# Fitting an antibody Fv to a YecR-like lipoprotein

The site on this target, a YecR-like lipoprotein from Alphaproteobacteria, posed an awkward chemical problem. Its strands were rich in glutamine and threonine, its loops carried aspartates, and its hydrophobic residues were scattered among them. Such a surface is comfortable in water, so a binder has to replace the hydrogen bonds it displaces.

Target sequence: MRRKSTIFFVLSVGMLAACAQPVSKTPLPVDGSRADGSVVLAFQHNPQIEIPQVDWDAAQRNALSRCNAWGYRNANPFEGVQTTCQAANGYGCLQATTARTYQCTN

Starting Fv: VH: EVTLKESGPALVKPTQTLTLTCTFSGFSLSTSRARFGWIRQPPGKALEWLANILWDDKKRYNPSLKNRLTISKDTSKNQVVLTMTNMDPVDTATYYCARLPGSRFAVWGQGTMVTVSS VL: DIQMTQSPSSLSASVGDRVTITCLASEDIGNSLAWYQQKPGKAPKLLIYAGFILQSGVPSRFSGSGSGTDYTLTISSLQPEDFATYYCQQSYDELRTFGGGTKVEIK

All structures and binding outcomes here were computed rather than measured. Numbering is sequential along each chain. Binder residues are marked VH or VL, and unmarked residues belong to the target. Each mutant was made from, and compared with, the best design so far, called the reference.

## VL L54Y+R96K

VL Leu54 in CDR-L2 made a backbone hydrogen bond to target Thr84, and VL Arg96 in CDR-L3 formed a salt bridge with target Asp36. Swapped into the reference, the pair left predicted binding about the same and was not kept.

Both interactions survived, and VL Tyr54 rested against Gln86. VH Arg35 also reached Ser38 and VH Trp55 met Asn76, with no net benefit.

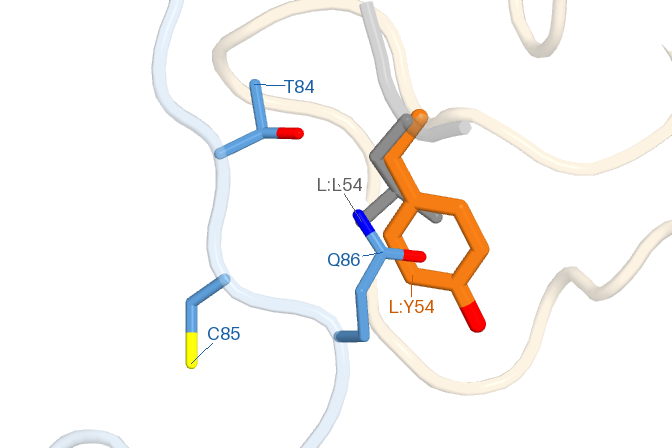
VL L54Y near target Thr84, Cys85 and Gln86, with the old side chain gray, the new one orange and target residues blue. Each close-up shows one of several predicted models, with close polar atoms joined by dashes; the text follows the consensus of the predictions, so the two can differ.

## VL F52Y

VL Phe52 in CDR-L2 only brushed Gln44, Gln86 and Thr97. With tyrosine introduced, the modelled complex was essentially no different, and the reference stood.

The ring now grazed Val30, Ala42, Gln86 and Thr97, but its hydroxyl apparently found no partner.

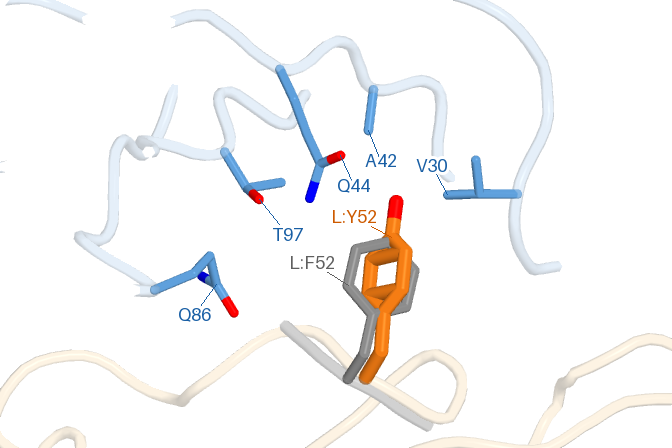
VL F52Y with target Val30, Ala42, Gln44, Gln86 and Thr97.

## VL F52Y+D93G

The same substitution of the lightly engaged VL Phe52 was paired with glycine in place of VL Asp93, a CDR-L3 residue with no steady target contact. Together they improved predicted affinity, and both were carried forward.

VL Tyr52 still made glancing contacts, VL Gly93 brushed Ala35, and VL Arg96 gained a hydrogen bond to Ser33. Since F52Y alone had been neutral, D93G probably mattered, by itself or with the tyrosine. Glycine may have relaxed CDR-L3 or removed an unwelcome charge near the acidic target loop.

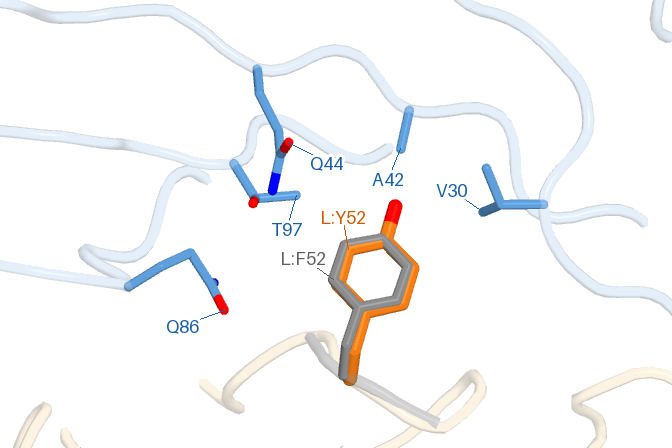
VL F52Y beside target Val30, Ala42, Gln44, Gln86 and Thr97.

## VL R96K

VL Arg96 now bonded to Ser33 as well as pairing with Asp36. The lysine mutant was predicted to bind better than the reference and replaced it.

VL Lys96 kept the salt bridge and lost the Ser33 bond, while VH Arg35 gained a hydrogen bond to the Gly37 backbone. The smaller charged group may have let this target loop settle more comfortably.

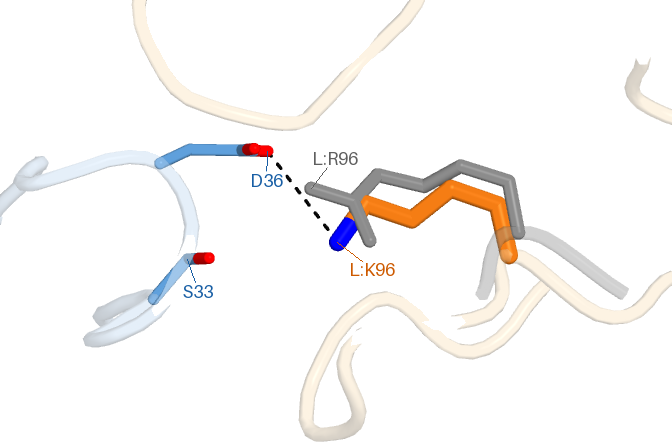
VL R96K with target Ser33 and Asp36.

## VL S56D

VL Ser56 in CDR-L2 lightly touched Gln82 and Thr84. Aspartate lowered predicted affinity and was dropped.

VL Asp56 grazed only Thr84. The VL Ser91 backbone gained a bond to Ser33, but contacts elsewhere with Ala35, Gly37 and Gln103 were lost. A carboxylate without a positive partner plausibly cost more to desolvate than it returned.

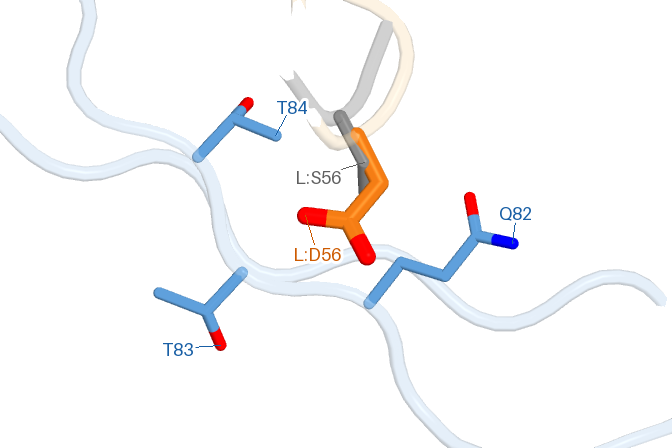
VL S56D near target Gln82, Thr83 and Thr84.

## VH S103Y

VH Ser103 in CDR-H3 sat loosely against Ser33, Asp36 and Ser38. On this prediction, tyrosine made binding weaker, so serine stayed.

VH Tyr103 hydrogen-bonded to Asp31 and lay against Asp31, Val40 and Thr101, while VH Trp55 lost its bond to target Gln103. The ring may have bought its contacts by disturbing the surrounding fit.

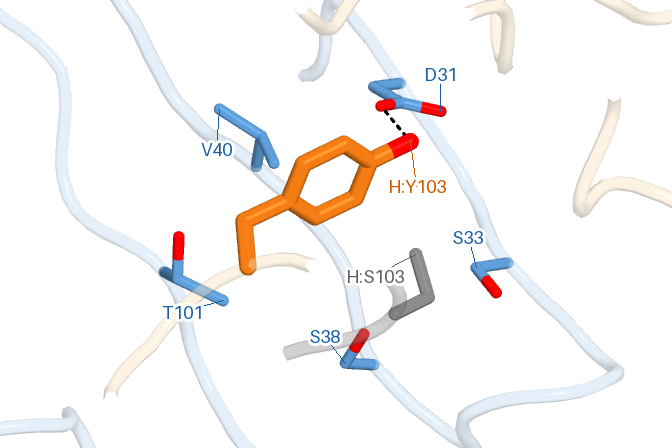
VH S103Y, with the old binder laid onto the new pose, among target Asp31, Ser33, Ser38, Val40 and Thr101.

## VL L54Y

VL Leu54, still bonded through its backbone to Thr84, was now replaced on its own. Swapped into the reference, tyrosine impaired predicted binding and was discarded.

The backbone bond persisted, the ring met Gln86, and VH Ser103 gained a bond to Asp36, so the contacts did not explain the loss. This substitution may have masked a benefit from VL R96K in the first mutant, although the backgrounds differed.

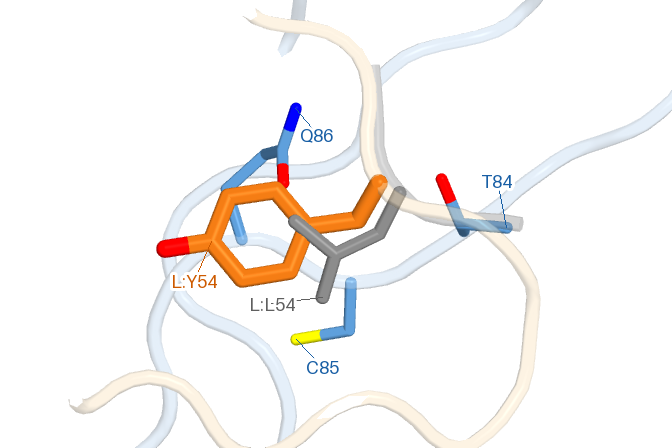
VL L54Y beside target Thr84, Cys85 and Gln86.

## VH R35S+A106D + VL S91N

VH Arg35 in CDR-H1 bonded to the backbones of Asp36 and Gly37 and leaned on Asp36 and Phe78. VH Ala106 had no steady target contact, and VL Ser91 brushed Ser33. With all three substitutions introduced, the modelled complex was tighter, and this became the reference.

VH Ser35 only grazed Gln103, VH Asp106 had no steady contact, and VL Asn91 still brushed Ser33. VH Ser103 gained a bond to Asp31, while VH Trp55 lost its bond to Gln103. Removing a bulky arginine may have eased the fit, but no substitution could be credited individually.

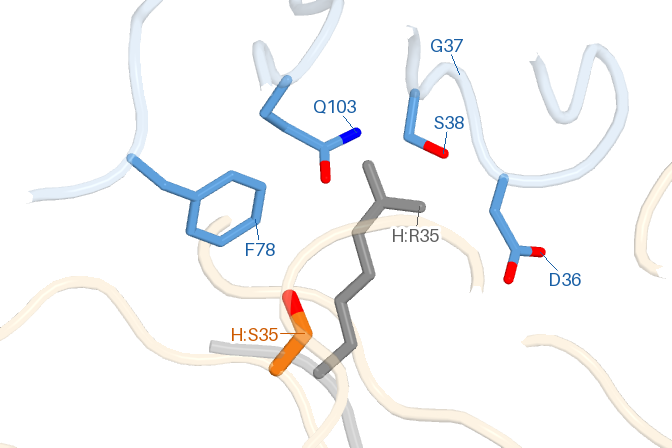
VH R35S with target Asp36, Gly37, Ser38, Phe78 and Gln103.

## VH R104Y + VL E94V

VH Arg104 in CDR-H3 hydrogen-bonded to Thr101, and VL Glu94 in CDR-L3 rested on Ala35. Introduced together, the substitutions severely compromised predicted affinity, and neither was kept.

VH Tyr104 merely skimmed Asp31 and Gln82, and VL Val94 hardly reached Ala35. A new salt bridge from VH Arg60 to Asp36 apparently could not compensate. Either substitution could have been responsible.

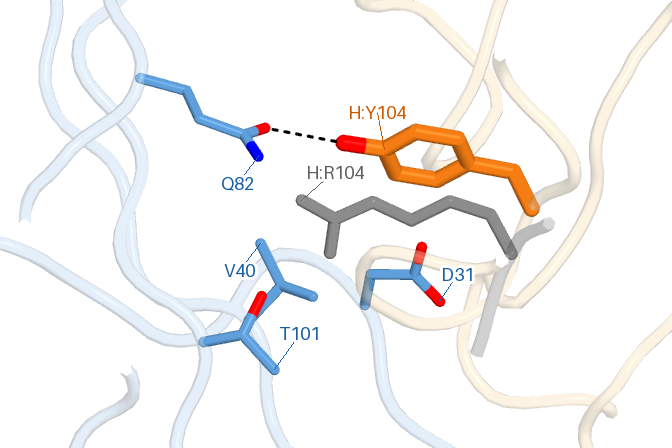
VH R104Y near target Asp31, Val40, Gln82 and Thr101.

## VH G102I + VL Y49N

VH Gly102 in CDR-H3 lightly touched Asp36, Ser38 and Thr101, while the framework residue VL Tyr49 lay against Val40. This mutant was predicted to bind far worse than the reference and was dropped.

VH Ile102 pressed on Thr101, and VL Asn49 only grazed Asp31. VH Arg104 traded its Thr101 bond for a salt bridge with Asp31, VH Ser103 lost its Asp31 bond, and VH Arg33 met Phe78. Crowding CDR-H3 and uncovering Val40 were both plausible causes.

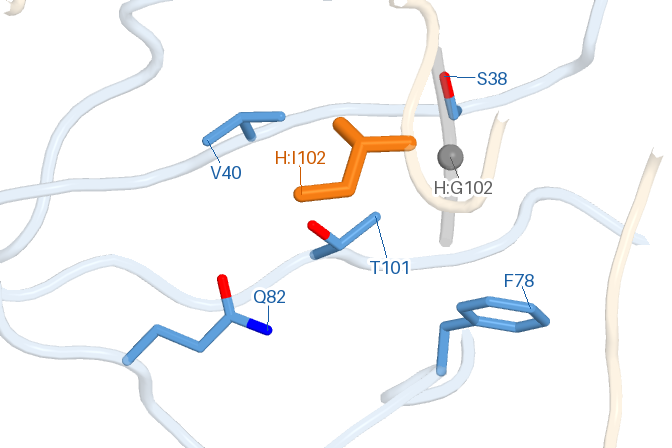
VH G102I with target Ser38, Val40, Phe78, Gln82 and Thr101.

## VH R60Y

VH Arg60 in CDR-H2 hydrogen-bonded to the Ala35 backbone. Tyrosine kept predicted affinity about unchanged, and arginine stayed.

VH Tyr60 made the same bond, although VH Ser103 lost its bond to Asp31. A neutral donor seemed sufficient here.

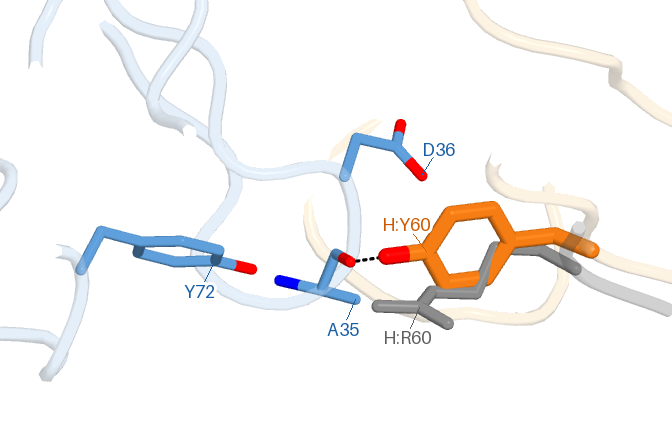
VH R60Y near target Ala35, Asp36 and Tyr72.

## VL I53L

VL Ile53 in CDR-L2 sat against Thr97. On this prediction, leucine made binding much weaker, and it was rejected.

VL Leu53 still met Thr97. VL Glu94 lost its packing against Ala35, while VH Arg60 paired with Asp36 and VH Arg104 bonded to Gln82. These shifts hardly explained so large a loss, but moving the side chain's branch point may have spoiled a close fit against the strands.

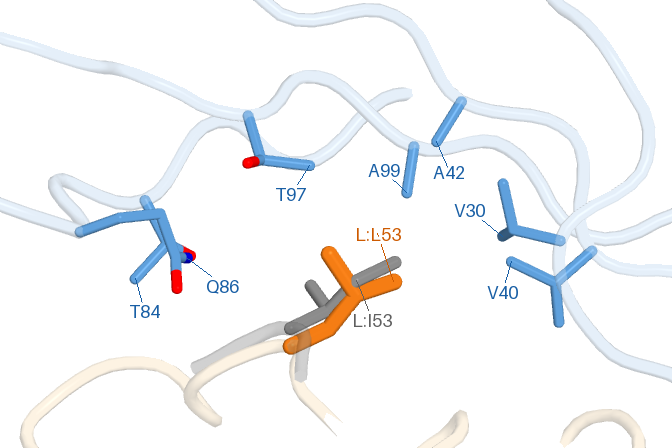
VL I53L among target Val30, Val40, Ala42, Thr84, Gln86, Thr97 and Ala99.

## VH R104T + VL I53Y+N91Q

VH Arg104 bonded to Thr101, VL Ile53 lay on Thr97, and VL Asn91 brushed Ser33. Swapped into the reference, the substitutions greatly impaired predicted binding and were discarded.

No reliable binding arrangement emerged, so new contacts could not be assigned. Lost arginine bonding and an oversized VL Tyr53 were reasonable suspects, given the earlier mutants.

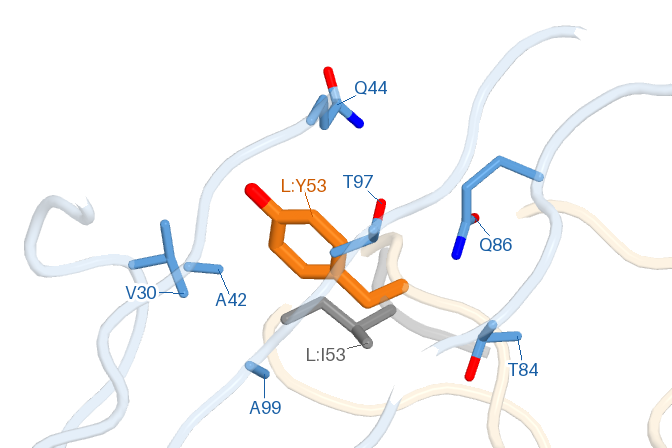
VL I53Y with target Val30, Ala42, Gln44, Thr84, Gln86, Thr97 and Ala99.

## VL A50R+L54N

VL Ala50 nestled against Asp31, and the VL Leu54 backbone bonded to Thr84. With both substitutions introduced, the complex was predicted to be far weaker, and the reference stood.

The Fv could not be placed with confidence. Arginine near an aspartate looks attractive, but there may have been no room for it, and the asparagine could also have hurt.

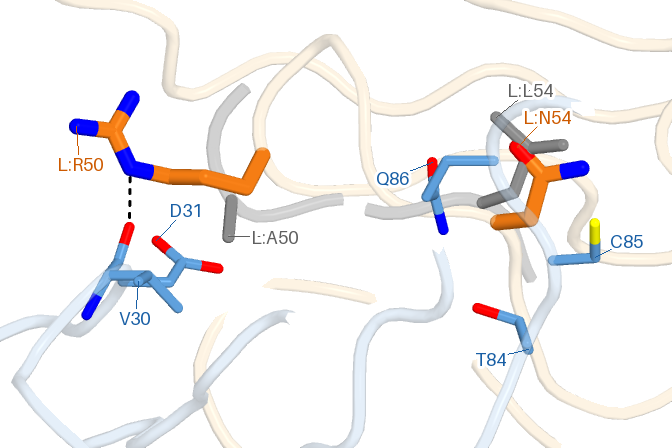
VL A50R+L54N near target Val30, Asp31, Thr84, Cys85 and Gln86.

## VL G51S

VL Gly51 in CDR-L2 had no lasting contact with the target. Introduced into the binder, serine improved predicted affinity and was carried forward.

VL Ser51 made no steady contact either. However, VL Asn31 gained a bond to the Val30 backbone, and VH Ser103 switched from Asp31 to Asp36 and Ser38. VL Ser32 lost its Asp31 bond, and VH Leu54 its packing against Asp36. The benefit was probably indirect, perhaps through a less flexible CDR-L2.

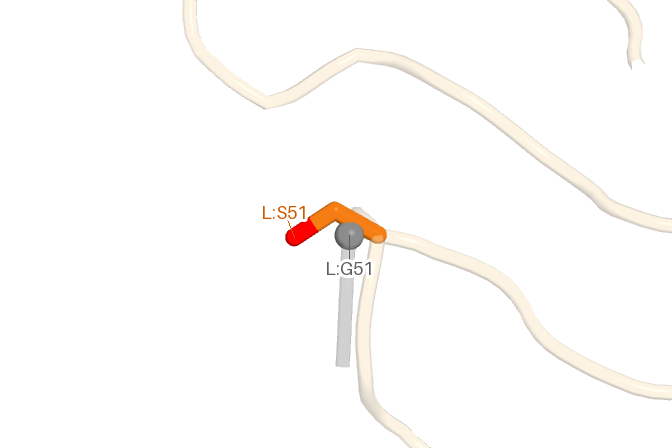
VL G51S, with no target residue close enough to be drawn.

## VL I53V

VL Ile53 still rested on Thr97. The valine mutant was predicted to bind worse than the reference, so isoleucine stayed.

VL Val53 retained that contact, but VL Asn31 lost its Val30 bond as VL Ser32 regained Asp31. Valine preserves isoleucine's branching and leucine its size, so the two losses suggested that both features mattered.

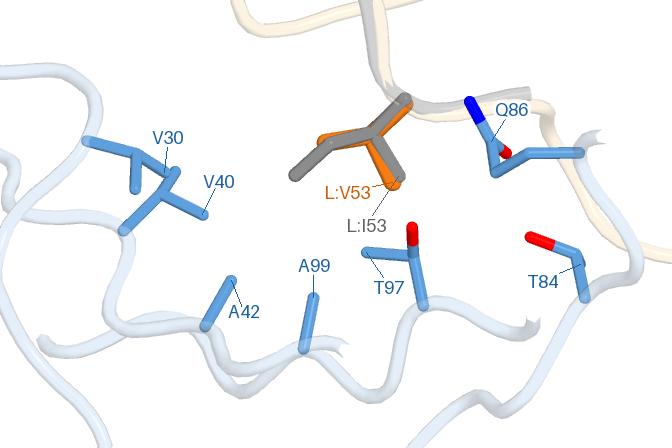
VL I53V among target Val30, Val40, Ala42, Thr84, Gln86, Thr97 and Ala99.

## The final design and what the predictions favored

The best design combined VH R35S+A106D with VL G51S+F52Y+S91N+D93G+R96K. It was predicted to bind far better than the starting Fv, with a confidently modelled interface.

Final Fv: VH: EVTLKESGPALVKPTQTLTLTCTFSGFSLSTSRASFGWIRQPPGKALEWLANILWDDKKRYNPSLKNRLTISKDTSKNQVVLTMTNMDPVDTATYYCARLPGSRFDVWGQGTMVTVSS VL: DIQMTQSPSSLSASVGDRVTITCLASEDIGNSLAWYQQKPGKAPKLLIYASYILQSGVPSRFSGSGSGTDYTLTISSLQPEDFATYYCQQNYGELKTFGGGTKVEIK

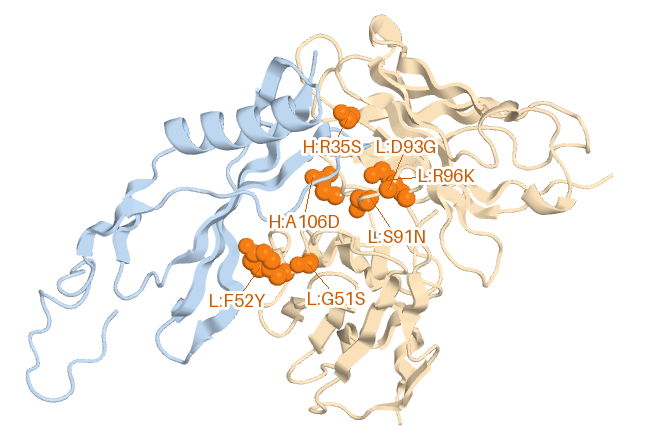
The final complex, with the target pale blue, the binder pale orange and side chains that differ from the start as orange spheres.

Against the target's strands, the predictions favored a closely fitted CDR-L2: isoleucine at VL 53 on Thr97, an aromatic ring at VL 52 by Val30, and backbone bonds from VL Leu54 to Thr84 and Gln86. VL Tyr49 covered Val40 and the small VL Ala50 met Asp31, though neither was varied alone. VH Trp55, never varied, lay across Asn76, Phe78, Gln103 and Thr105.

Around the acidic loop, they favored well-placed polar groups: lysine at VL 96 for Asp36, a small hydroxyl at VH 103 for Asp36 and Ser38, and a hydrogen-bond donor at VH 60 near Ala35. Nearby, VH Arg104 bonded to Thr101.

They disfavored reshaping VL Ile53, aspartate at VL 56, and tyrosine at VL 54 or VH 103. Less certainly, they argued against bulk at VH 102 or VL 50 and against replacing VH Arg104 or VL Tyr49. On this surface, extra contacts from a larger side chain were a poor guide to predicted affinity.